# A nanobody against an actinomycete SnoaL-like protein

The target was a SnoaL-like domain-containing protein from Actinomycetes, possibly a single domain of it.

Target sequence: MSITTRELFEHYHACWEARDPDRIAELHTDDSVFHLHSGGQAPARGRAAIRETAAGMFELVPDLAFERISLRVGEDFWAVQFKMTGTSAAGAKVNVDLVDYVLVEDGAVKEKHSYVDGVAMQAALAPAEVAP

Starting nanobody: EVQLLESGGGLVQPGGSLRLSCAASGFTFGLSLMSWVRQAPGKGPEWVSGIDFLFGFRYYAASVKGRFTISRDNSKNTLYLQMNSLRAEDTAVYYCARGNLGKPRLLFDPRGQGTLVTVSS

Folding the sequences together gives this model.
Amino acid sequence: MSITTRELFEHYHACWEARDPDRIAELHTDDSVFHLHSGGQAPARGRAAIRETAAGMFELVPDLAFERISLRVGEDFWAVQFKMTGTSAAGAKVNVDLVDYVLVEDGAVKEKHSYVDGVAMQAALAPAEVAP
Amino acid sequence: EVQLLESGGGLVQPGGSLRLSCAASGFTFGLSLMSWVRQAPGKGPEWVSGIDFLFGFRYYAASVKGRFTISRDNSKNTLYLQMNSLRAEDTAVYYCARGNLGKPRLLFDPRGQGTLVTVSS
Repeated sequence: MSITTRELFEHYHACWEARDPDRIAELHTDDSVFHLHSGGQAPARGRAAIRETAAGMFELVPDLAFERISLRVGEDFWAVQFKMTGTSAAGAKVNVDLVDYVLVEDGAVKEKHSYVDGVAMQAALAPAEVAP
Repeated sequence: EVQLLESGGGLVQPGGSLRLSCAASGFTFGLSLMSWVRQAPGKGPEWVSGIDFLFGFRYYAASVKGRFTISRDNSKNTLYLQMNSLRAEDTAVYYCARGNLGKPRLLFDPRGQGTLVTVSS
């Protein structure tokens, strides 16, 4: 119960590196939101939807990994720049910048806002029919 | 059992518009890549458009880009194709399909009867 925001950050991202959607969802509050700000997508609300969103990312990029570029940690938030890497299910390389802005409440993730380089990500996930 | 029910086809003049719908059931629609595929008389299947489930990215074959718009409504388990500026060469039976992750090309995998679009004067 007395986990610091920095400790939560490290545990949370260990779960993403393990590609464990259940553990990721458990570190959110029960009324948490995960908002991937892309294409007008609605946020995933609640742990079940958040688990499915994380699982979906691992389906699209099965070897998804993150290189930390910078991190700022406050009392109840963090902002992190990552290079998101991997190989898409269609075989293209993923090497895309992203920023997460995360609000923390009571040692858990209350809100996760992700902003990705949409041009690069769209190209990386393109079906083979549109790739040169 | 996966079911995909296409509708909205019909006879239109060149330059006209149609909106196709695909009602989906039997799988988790909100976690599925979705595509439109068409098959013209005497020709093999042609991938038309696709949409992902996570980022909302939309993809189009060069022959339809700028004229067609794919969309989805996950609350209704429904995929759409808005077709504008229709041409005679767009005449085909249109099918929706779940995308095939990990394949180098999308394969024609129709589950419904399709909906006929005829573009003729």

The site comprised two helical stretches of the target (T53 to L60 and G118 to L125), strand residues L36 and V116, loops around S38 and A90, and the tail from A126 onward. Numbering ran sequentially along each chain, without an antibody scheme.

All structures and binding changes here were computational predictions, not observations. Each step mutated the parent, meaning the best binder up to that point.

## Step 1: F53->V, R58->K, G102->H

In CDR2, F53 lay against target G56 and L60, and R58 made a backbone hydrogen bond to target Q122. In CDR3, G102 grazed target A89 and A90. The variant's predicted hold on the target was weaker, so the parent stayed. K58 kept the backbone bond, V53 made one to target Q41, and H102 engaged target E59. These contacts may not have repaid the lost aromatic packing.

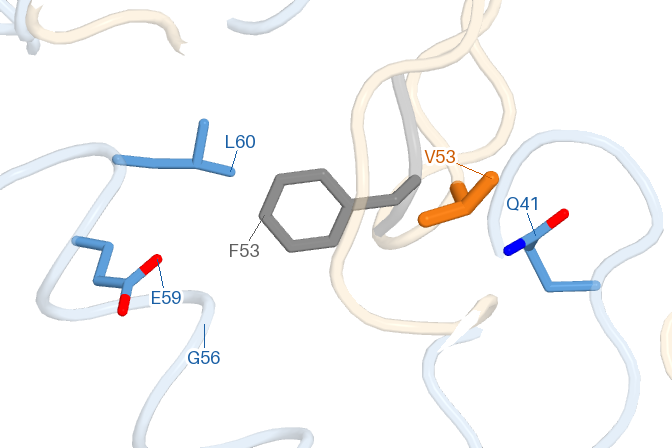
F53->V beside target Q41, G56 and L60, with the old side chain gray, the new one orange and target residues blue. Throughout, dashed lines are the polar contacts of just the one model drawn; only those that persist from model to model count as bonds in the text.

## Step 2: L54->I, G102->S

L54 in CDR2 contacted target L36, M57 and L60, with a backbone hydrogen bond to Q41; G102 was peripheral. The pair was a predicted loss for binding and was dropped. I54 traded target L36 and Q41 for T53 and G56, while S102 only brushed target E59. Isoleucine's branch near the backbone may have changed how the loop sat.

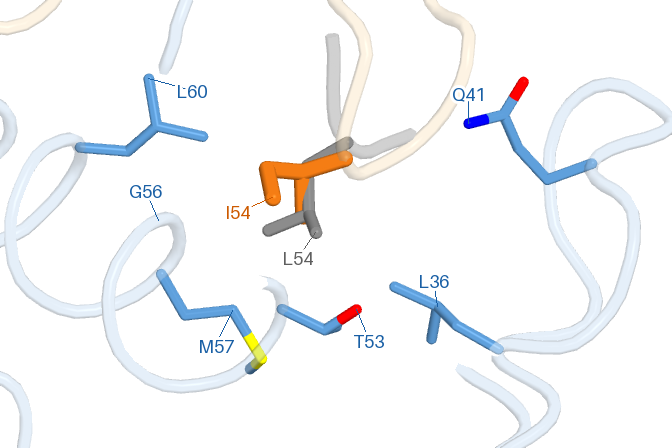
L54->I among target L36, Q41, T53, M57 and L60.

## Step 3: L54->H, F55->V

Next to L54, binder F55 nestled among target L36, S38, L60, V116, M121 and L125. Replacing both greatly weakened the modelled interaction, and neither mutation was kept. No reliable pose emerged. A polar ring and a small valine probably suited this largely hydrophobic pocket poorly.

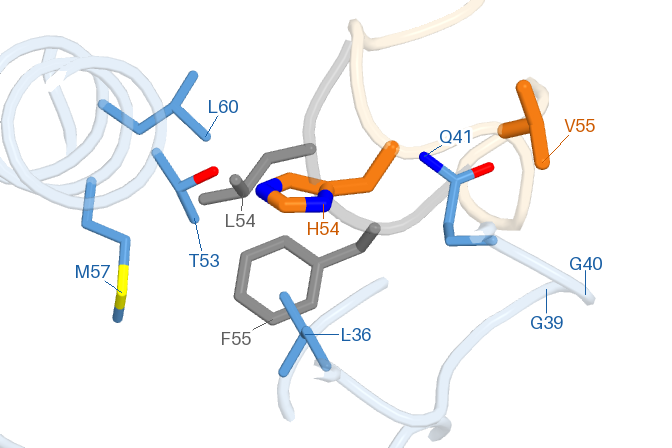
L54->H and F55->V overlaid on the parent's pose, near target L36, M57 and L60.

## Step 4: S32->N, D52->V, L54->I

S32 in CDR1 had no stable contact, D52 in CDR2 grazed target L125, and L54 touched target L36, M57 and L60. Predicted binding improved, and this variant became the parent. N32 met target E59, V52 met L60, and I54 rested on T53 and M57. Binder F55 added a backbone bond to target G39.

Removing a charge near target leucines plausibly helped. Since I54 also appeared in the weaker step 2 variant, its companions seemed to matter, though none was tested alone.

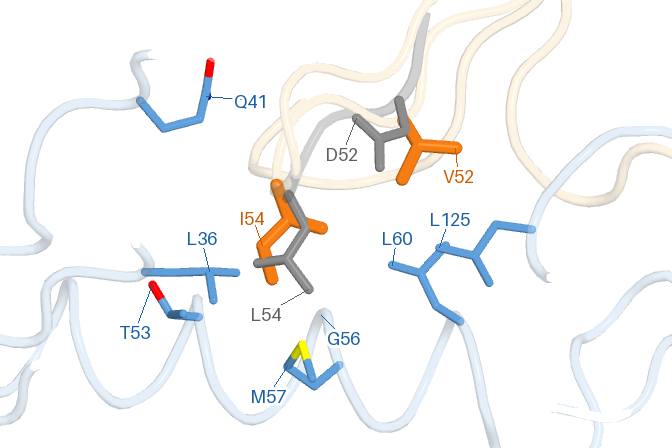
L54->I and D52->V with target T53, M57, L60 and L125.

## Step 5: V52->K, Y59->W, N100->F

V52 touched target L60. Y59 in CDR2 hydrogen-bonded to the backbone of target Q122 and lay along A126, P127 and V130, while N100 in CDR3 had no steady partner. The prediction was sharply reduced binding, and the parent stood. With no dependable pose, the cause was uncertain: lysine may have put charge against a hydrophobic surface, and tryptophan lacked tyrosine's hydroxyl.

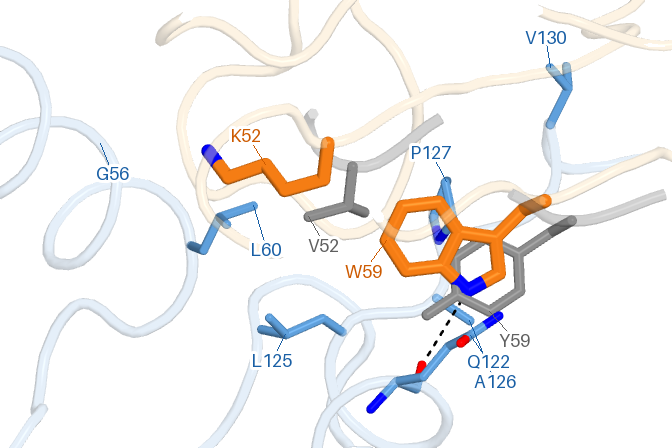
Y59->W and V52->K with target L60, Q122, P127 and V130.

## Step 6: L31->H, G56->R, L101->Y

L31 in CDR1 touched target T53, binder G56 skimmed target G39 and Q41, and L101 in CDR3 met target P127. The computed hold on the target was about the same, so the parent remained. H31 reached target G56, R56 leaned on G39 and Q41, and Y101 met A90. Backbone bonds were both gained and lost nearby, perhaps evening out the changes.

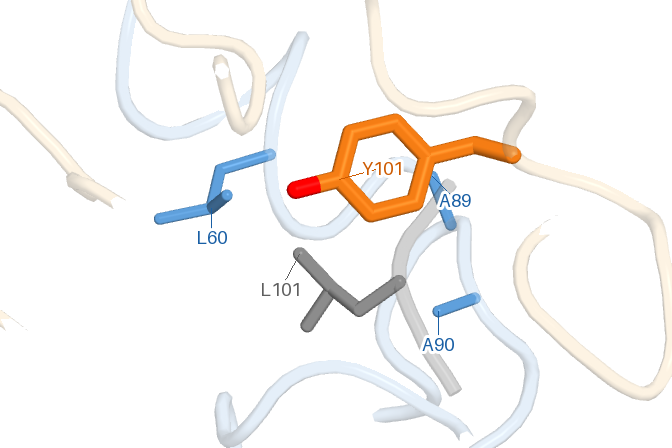
L101->Y near target L60, A89 and A90, with the parent overlaid on the variant's pose.

## Step 7: G102->S, K103->T

G102 lightly touched target A90 and A128, and K103 had no lasting contact. The pair was essentially binding-neutral in the model and was not retained. Contacts were unchanged, suggesting that these CDR3 side chains contributed little.

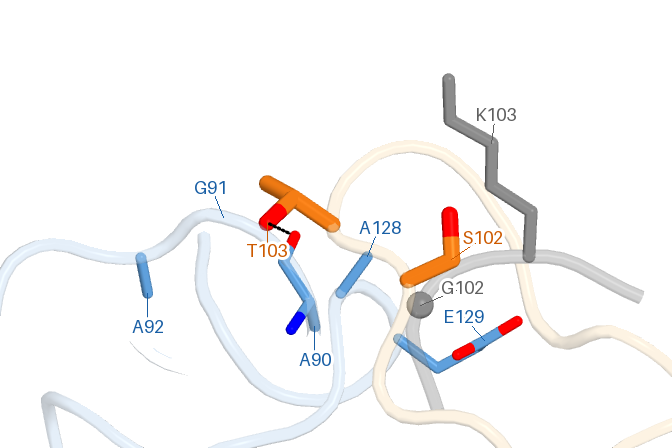
G102->S and K103->T near target A90, A128 and E129.

## Step 8: I54->S, Y59->V, N100->W

I54 rested on target T53 and M57, Y59 spanned target Q122 and the tail, and N100 had no regular contact. These mutations severely weakened the predicted interaction and were discarded. The variant could not be placed with confidence; shrinking two contact residues probably removed packing on both sides of the site.

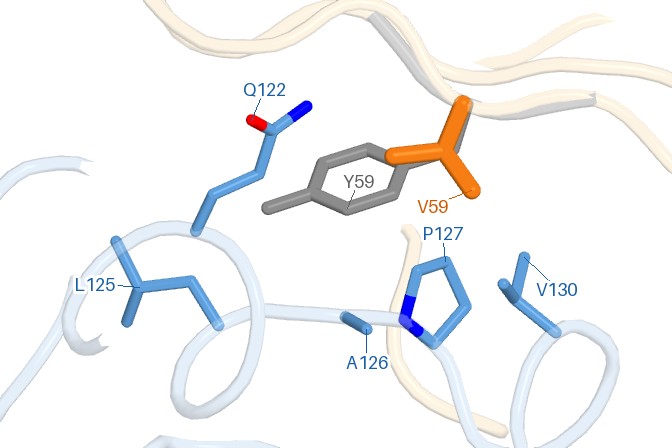
Y59->V overlaid on the parent's pose, beside target Q122, P127 and V130.

## Step 9: F55->G, Y59->K, N100->P

F55 filled the hydrophobic pocket, Y59 lined the target's tail, and N100 lacked a partner. Modelled binding was heavily impaired, leaving the parent in place. No trustworthy pose resulted. Losing two aromatic rings was the likely cause, although proline could also have distorted CDR3.

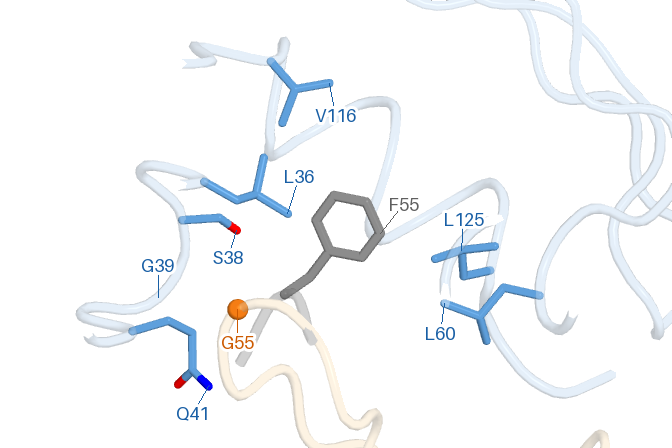
F55->G overlaid on the parent's pose, among target L36, S38, L60, V116 and L125.

## Step 10: V52->H, F53->Y, R58->Y

V52 contacted target L60, F53 now had a backbone bond to target Q41, and R58 grazed target Q122. The predicted call was reduced binding, and the set was dropped. H52 still met target L60, Y53 scarcely reached Q41, and Y58 made a backbone bond to Q122. Binder I54 lost target M57 and binder F55 lost target V116, so the bulkier neighbours may have unseated CDR2.

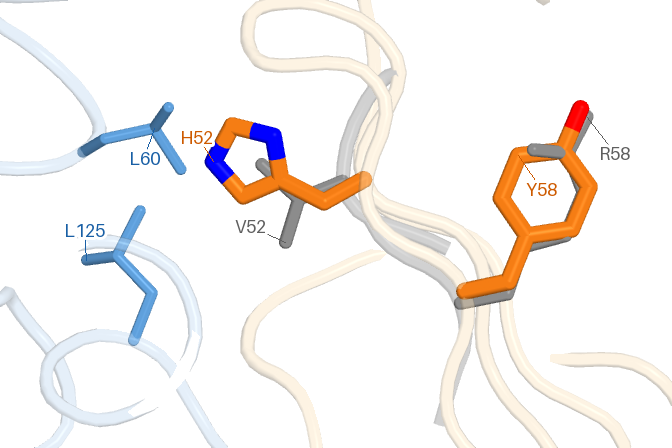
V52->H and R58->Y with target L60 and L125.

## Step 11: L31->Y, N100->I

L31 lay on target T53, and N100 made no persistent contact. The variant's expected grip was roughly unchanged, and the parent was kept. Y31 moved to target E59, and I100 brushed P127. Binder N32 gained a hydrogen bond to target G56 while binder F55 lost its bond to target G39, possibly an even exchange.

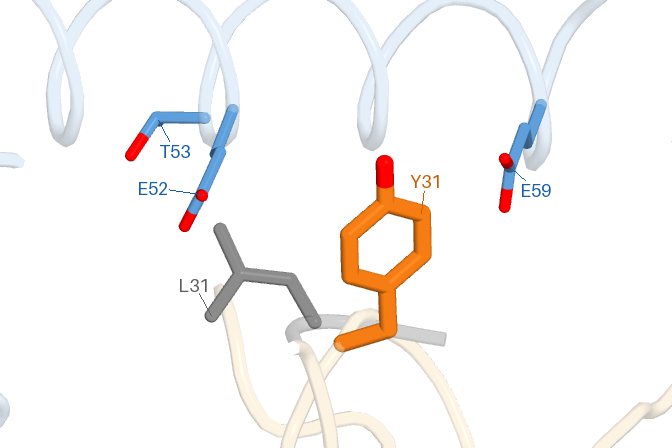
L31->Y near target E52, T53 and E59.

## Step 12: G56->S, F57->H, Y59->I

Binder G56 skimmed target G39 and Q41, F57 covered target G118, M121, Q122 and L125, and Y59 continued along the tail. The trio was a large predicted loss and was set aside. No pose was convincing. Less hydrophobic cover on the helix and the loss of tyrosine's hydrogen bond were plausible causes.

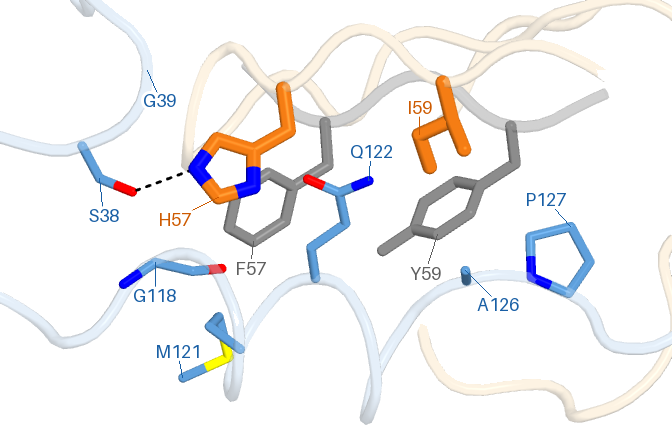
F57->H and Y59->I overlaid on the parent's pose, near target G118, M121, Q122 and P127.

## Step 13: L31->G, R58->T, F108->I

L31 touched target T53, R58 grazed target Q122, and F108 in CDR3 had no stable contact. Together the mutations strengthened the modelled interaction and were carried forward. G31 only skimmed target G56 and L60, T58 made a backbone bond to Q122, and I108 stayed unengaged. Binder Y59, R72 and L101 gained contacts with target L125, Q41 and A90, respectively. Smaller side chains may have let the binder settle differently.

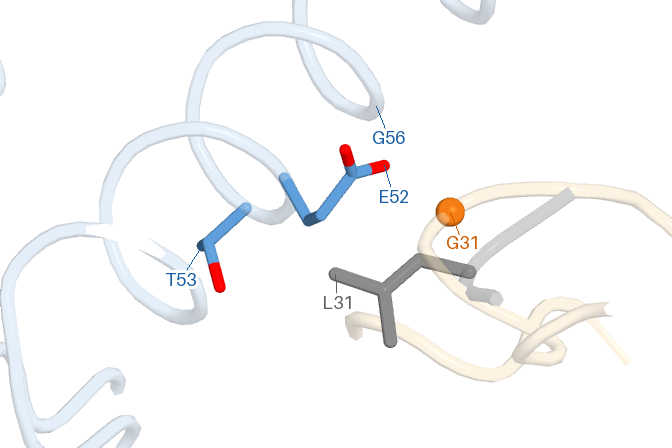
L31->G near target E52, T53 and G56.

## Step 14: G31->E, N32->L, F55->G

G31 and N32 lightly touched the helix around target E59, while F55 occupied the pocket and made a backbone bond to target S38. Predicted binding was badly impaired, and the parent stayed. Again no reliable pose emerged. Emptying the pocket was the likeliest explanation, consistent with steps 3 and 9, though F55 was never mutated alone.

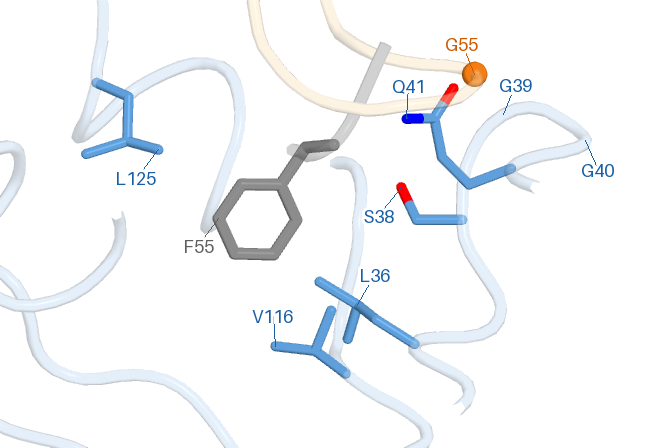
F55->G overlaid on the parent's pose, beside target L36, S38, V116 and L125.

## Step 15: G99->S, L106->E

Neither CDR3 residue touched the target consistently. The prediction was enhanced binding, and both mutations were adopted. S99 and E106 made no steady contacts either. Binder I54 shifted from target T53 to G56, and framework W47 lost target E129. The contacts did not explain the gain.

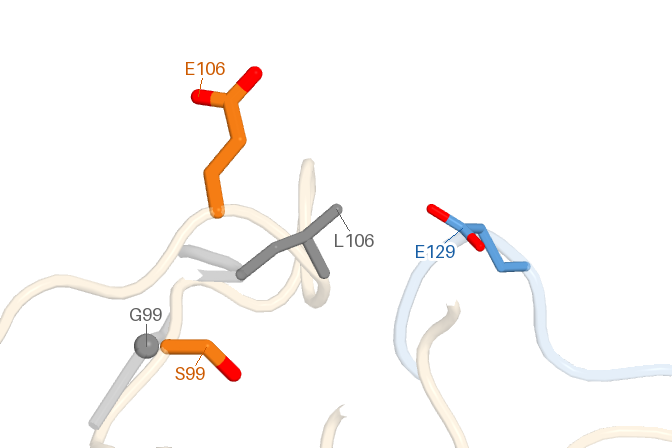
L106->E and G99->S with target E129.

## The resulting design

The step 15 variant was the best overall, with far better predicted binding than the start and a confidently modelled interface. It carried L31->G, S32->N, D52->V, L54->I, R58->T, G99->S, L106->E and F108->I.

Final sequence: EVQLLESGGGLVQPGGSLRLSCAASGFTFGGNLMSWVRQAPGKGPEWVSGIVFIFGFTYYAASVKGRFTISRDNSKNTLYLQMNSLRAEDTAVYYCARSNLGKPRELIDPRGQGTLVTVSS

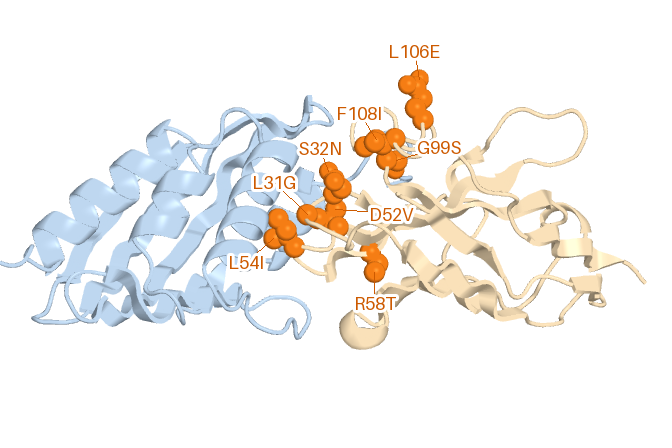
The final complex, with the target pale blue, the binder pale orange and side chains that differ from the start as orange spheres.

## What the target wanted

The predictions favored an aromatic core in the binder's CDR2: F55 in the pocket lined by target L36, M57, L60, V116, M121 and L125; F57 on the helix around target M121; and Y59 bonded to the backbone of target Q122 and lying along the tail. Compact hydrophobic V52 and I54 covered target L60 and M57. In the final CDR3, L101 bridged target L60, A90 and the tail, P104 lay on the tail, and R105 formed a salt bridge with target E129, though P104 and R105 were never varied.

Binder position 31 appeared to accept very different side chains. The predictions disfavored variants with larger polar residues at 52 and, most strongly, every variant that replaced F55, F57 or Y59, although those mutations always came with others.